# Substitutions in a minibinder against an Actinomycetes DUF2087 domain-containing protein

Target sequence, possibly one domain of the protein: MRPETICGLLAEPSRLRVFSAITLGAKTTTEVAERAEVSIADVGKALRRLRDGRLVSGDNDELTAHPERFKEAMRQAAAEKPAEILHPDPQRNALLTSVFRDGRIRIMPEAPAKVRIVLEYLSENFEPGVEYSEPQVNRILKRFHDDHASLRRYLIDTQLMTRSDGRYRRAG

Starting design, 75 residues: SSSLSSPDVKILFLEEDNIAALVFVFREKGGGVRALVLVFSLNDDDDDDEVVEASTDNAEELAREAIRRFKRRRR

The starting binder laid a β-sheet across the target's helices. Its I11, L22, F24, L38 and F40 covered a largely hydrophobic surface including target C7, L10, L16, F70 and M74, while its D45, D47 and D49 formed salt bridges with target K71 or R75.

All structures and binding outcomes were computational estimates, and none was measured. Each candidate was compared with the parent sequence, the best design up to that point.

## 1. F40Y+D47L

Binder F40 rested against target K71 and M74, and binder D47 paired with that lysine. The predicted effect was unfavorable for binding. No reliable pose emerged, so the added hydroxyl and the lost charge both remained possible causes.

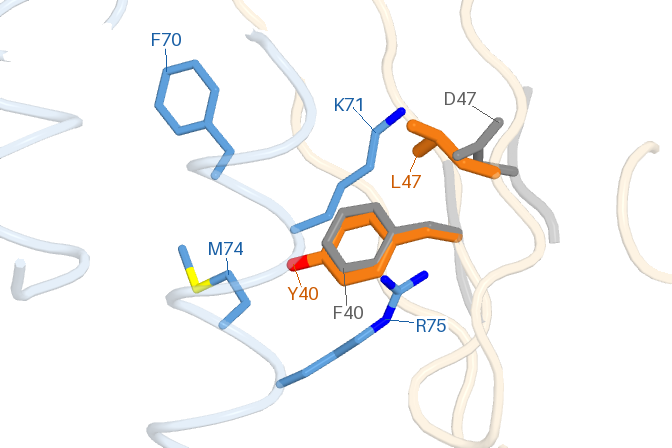
F40Y+D47L overlaid on the parent pose near target F70, K71, M74 and R75, with old side chains gray, new ones orange and target residues blue. Here and below, any dashes link polar atoms that lie close in one sampled model; the description keeps to bonds found in a majority of the models.

## 2. K29R+N43R

In the binder's loops, K29 grazed target R17 and E37, while N43 had no stable contact. In this variant, the modelled interaction was strengthened, and both substitutions were kept. R29 lay against target E37, and R43 made a backbone hydrogen bond to target R75; either may have helped. Binder D47 lost its salt bridge, suggesting that it was dispensable.

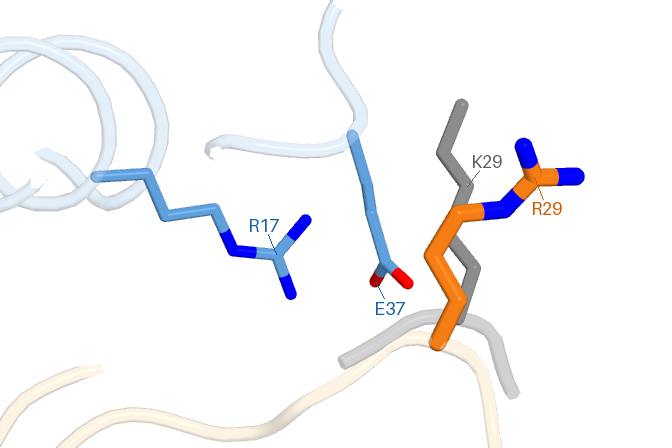
K29R beside target R17 and E37.

## 3. F24L+V25A+D47I

Binder F24, on strand 3, touched target L10, L16 and F70; V25 and D47 had no lasting contacts. Predicted binding was stronger, and this became the parent sequence. Binder L24 retained target L10 and L16 but exchanged F70 for F19, while A25 brushed target L16 and I47 stayed unengaged. The smaller leucine may have fitted better, although its contribution was not isolated.

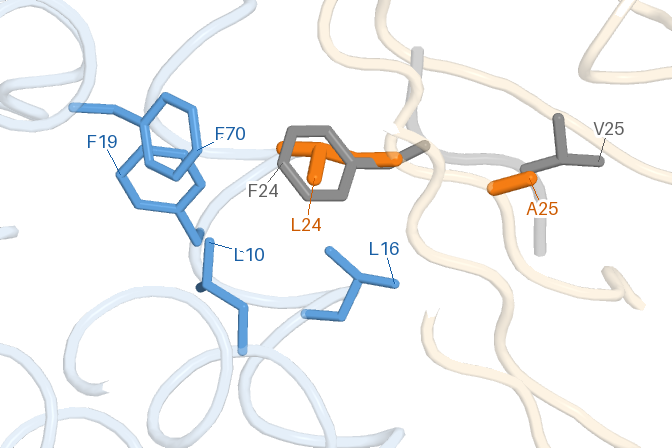
F24L+V25A with target L10, L16, F19 and F70.

## 4. R27K+L42K

Binder R27 made a backbone hydrogen bond to target R17, and loop residue L42 contacted target M74. This candidate fell far below the parent sequence in predicted binding. It gave no dependable pose. Since lysine preserves the charge and backbone at position 27, placing a charge against the target's methionine seemed the likelier problem.

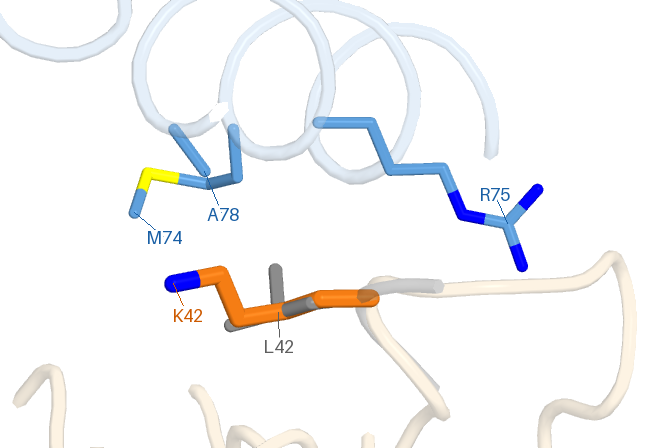
L42K overlaid on the parent pose near target M74, R75 and A78.

## 5. A20V+E28T

On binder strand 3, A20 lacked a steady contact and E28 skimmed target R17 and E37. The computed effect on binding was favorable, and both were carried forward. V20 just reached target M74, and T28 remained peripheral. Extra hydrophobic bulk or reduced repulsion from target E37 could have accounted for the gain.

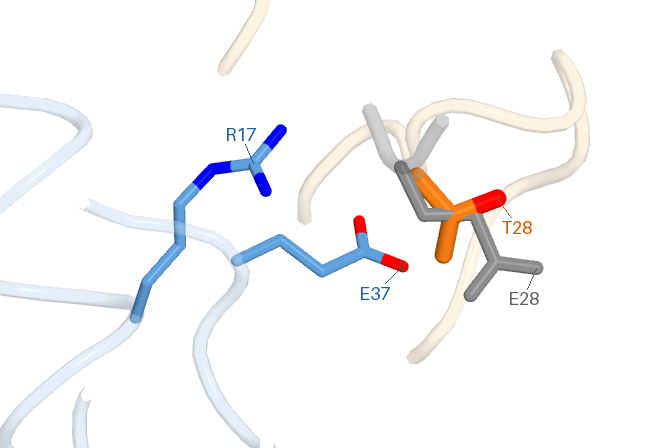
E28T near target R17 and E37.

## 6. F40N+D49H+E53M

Binder F40 contacted target F70, K71 and M74; D49 formed a salt bridge with target K71; and E53 leaned on target L24. The predicted interaction was greatly weakened. No pose could be trusted, but removing both an aromatic ring and a complementary charge around target K71 plausibly contributed.

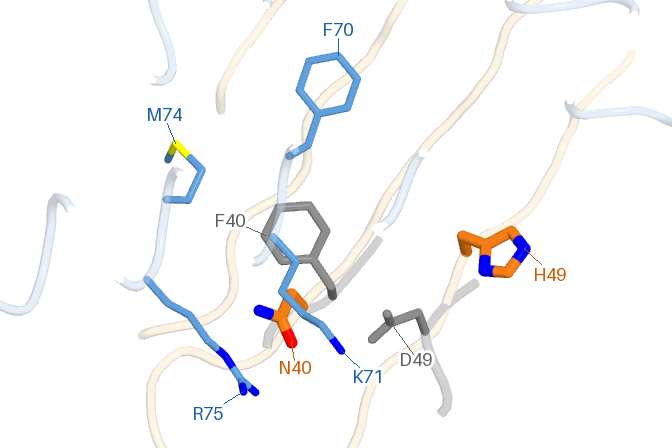
F40N+D49H overlaid on the parent pose near target F70, K71, M74 and R75.

## 7. L38P+E53R

Binder L38, on strand 4, sat against target P67 and F70, and E53 against target L24. Computed binding was much weaker, with no reliable pose. Proline lacks the amide hydrogen used in strand pairing and may have disrupted the sheet, though the charge reversal could also have mattered.

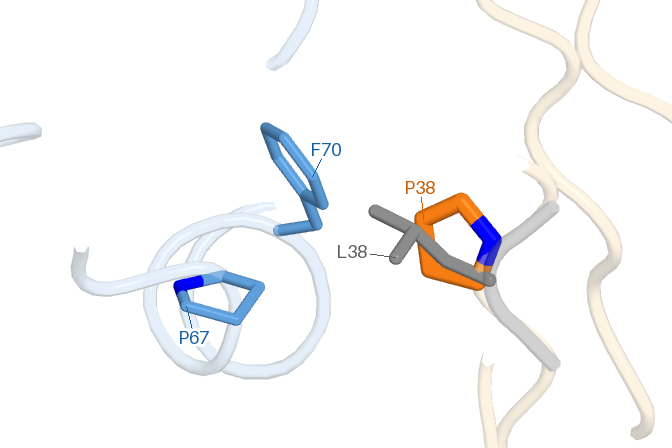
L38P with target P67 and F70.

## 8. V9T+K10M

On binder strand 2, V9 touched target A11, P13 and L16, while K10 had no steady partner. This candidate outperformed the parent sequence in predicted binding and replaced it. T9, branched like valine, retained target P13 and L16. Binder M10 grazed that leucine, and binder I11 now also lay against it, so better coverage there was a possible explanation.

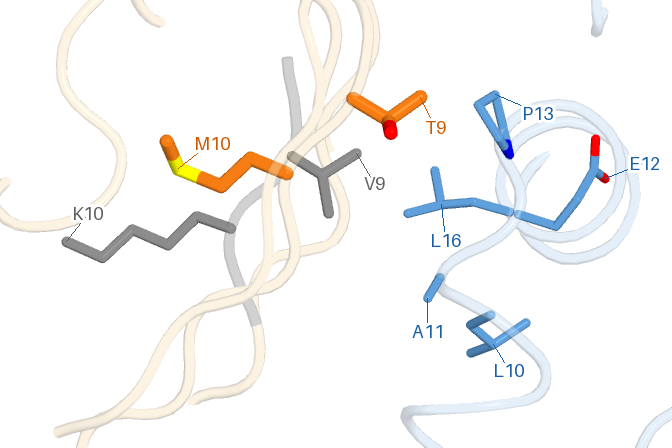
V9T+K10M with target L10, A11, E12, P13 and L16.

## 9. S41K+L42E

Binder S41 had a backbone hydrogen bond to target R75, and L42 nestled against target M74 and R75. The predicted effect was strongly unfavorable for binding. K41 lost the hydrogen bond, and E42 scarcely reached target M74. Glutamate apparently could not replace leucine's nonpolar contact, even near an arginine, though S41K may have shared the blame.

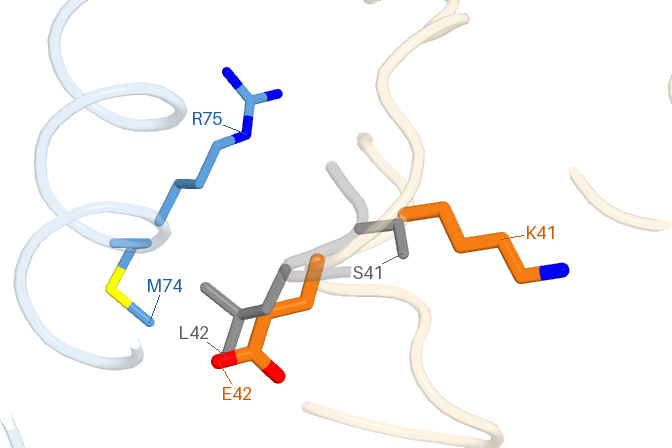
S41K+L42E beside target M74 and R75.

## 10. F13L+F26H

Binder F13 contacted target C7, and F26 contacted target L16 and R17. The modelled interaction was strengthened, and both substitutions entered the parent sequence. L13 now met target F70 and M74, while H26 kept target R17. Binder I11 gained target C7 and A11, and V20 settled against target M74, suggesting that smaller side chains let their neighbors seat more closely.

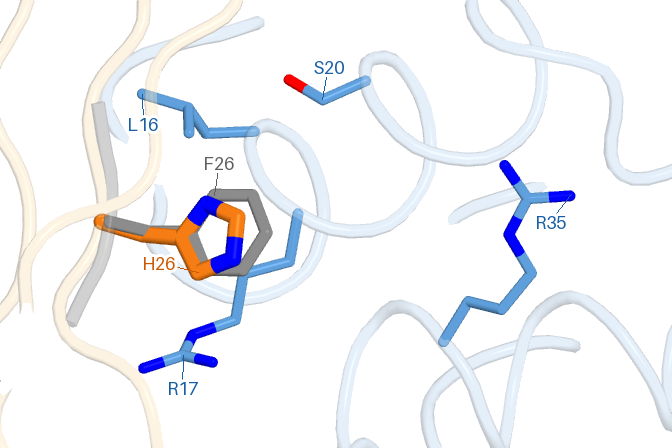
F26H with target L16, R17, S20 and R35.

## 11. S6R+D49Q

Binder S6 lightly touched target P13, and loop residue D49 held its salt bridge to target K71. Predicted binding was far weaker. R6 found no stable contact, and Q49 only brushed target T23 and P67. Losing the charge pair was the likelier cause, despite a new one between binder D45 and target R75.

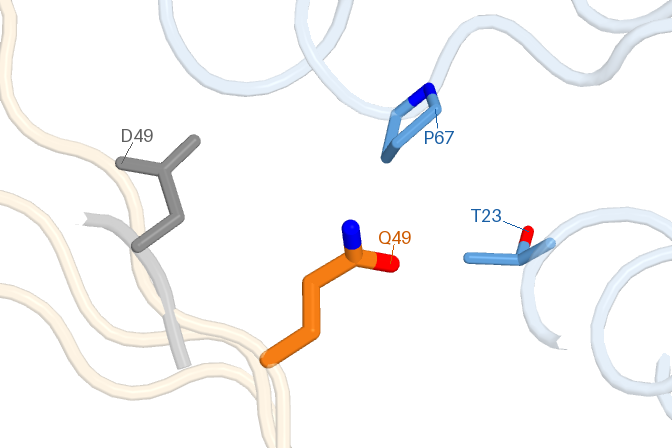
D49Q near target T23 and P67, with the parent binder overlaid on the new pose.

## 12. E15D+L38M

Binder E15 grazed target M74, and L38 rested on target P67. This candidate substantially underperformed the parent sequence in computed binding. M38 kept target P67, but D15 disengaged and the pose shifted, costing binder L4, T9 and I11 contacts with target C7 or P13. Seemingly conservative substitutions may thus have unseated a distant part of the sheet.

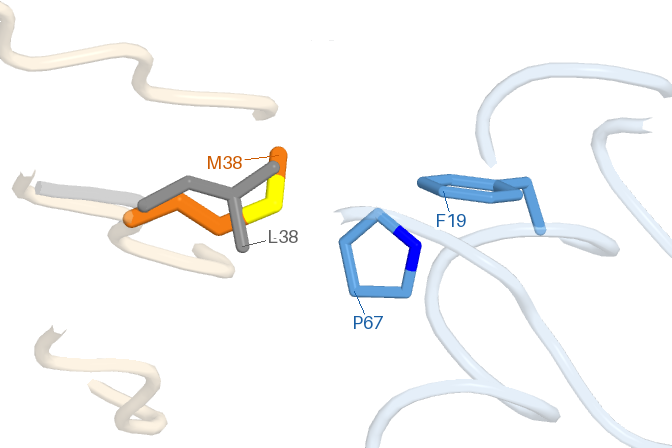
L38M with target F19 and P67.

## 13. N18D+D48E+D49Q

Of these binder loop residues, only D49 steadily engaged the target, at K71. The predicted effect was unfavorable for binding. Q49 merely skimmed target P67, while D18 and E48 found no partners. Negative charge elsewhere apparently did not replace the lost salt bridge.

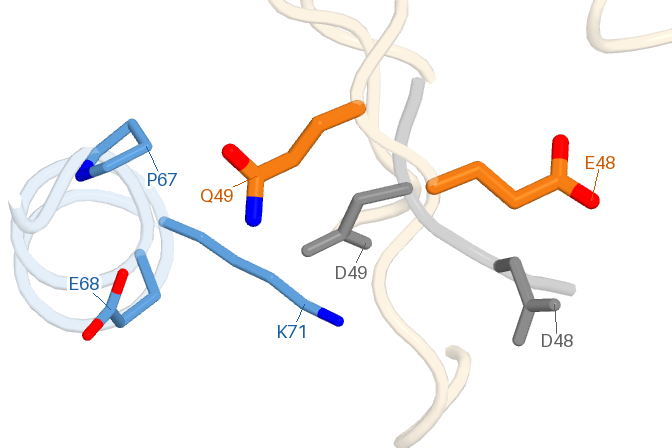
D48E+D49Q with target P67, E68 and K71.

## 14. L42D+R43A

Binder L42 touched target M74 and R75, and R43 made a backbone hydrogen bond to the latter. The modelled interaction was severely weakened. Both new residues only grazed target R75, and binder V20 lost target M74. This again suggested a need for nonpolar bulk at position 42, although that position was never changed alone.

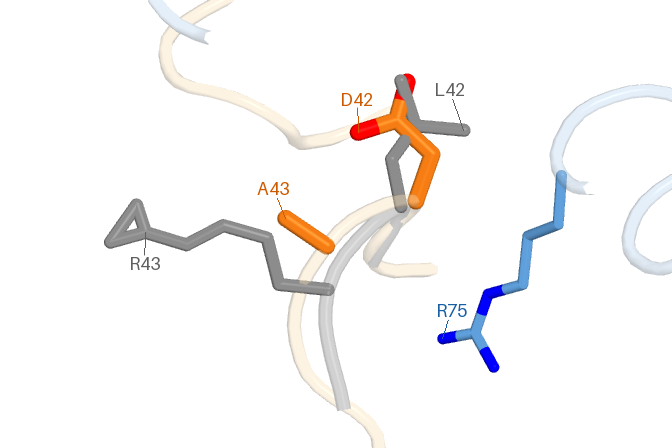
L42D+R43A near target R75, with the parent binder overlaid on the new pose.

## 15. S6R+R75Q

Binder S6 brushed target P13, and the binder's own terminal R75 had no steady contact. Predicted binding was about the same, and the parent sequence stood. Neither new residue engaged the target. The apparent tolerance of S6R pointed to D49Q as the main liability in candidate 11.

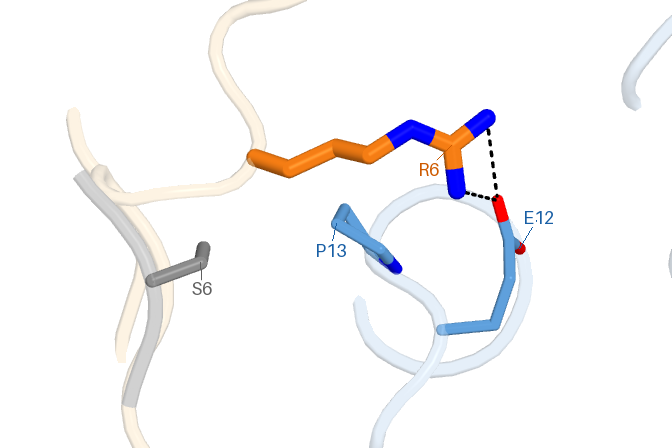
S6R near target E12 and P13, with the parent binder overlaid on the new pose.

## The final design and the target's preferences

Candidate 10 was the best overall, with a confidently modelled interface and far better predicted binding than the start. It carried V9T+K10M+F13L+A20V+F24L+V25A+F26H+E28T+K29R+N43R+D47I.

Final sequence: SSSLSSPDTMILLLEEDNIVALVLAHRTRGGGVRALVLVFSLRDDDIDDEVVEASTDNAEELAREAIRRFKRRRR

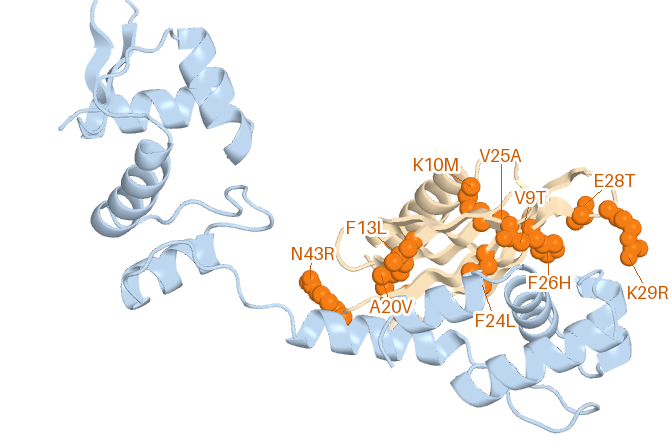
The final complex, with the target pale blue, the binder pale orange and side chains that differ from the start as orange spheres.

The predictions favored a sheet with medium-sized aliphatic side chains at binder positions 11, 13, 20, 22 and 24, covering target L10, L16, F70 and M74. Binder L36 and L38 extended this surface, and aromatic F40 spanned target F70, K71 and M74. At the edges, they favored binder L42 against target M74 and R75, neighboring backbone hydrogen bonds to that arginine, and an acidic residue at binder position 49 for target K71. Near target E37, the preferred designs carried neutral T28 and basic R29.

Substitutions always came in groups, so these individual preferences remain inferences. The predictions argued against charge at binder position 42, neutralizing D49, adding polarity at F40, and replacing L38 with proline or methionine.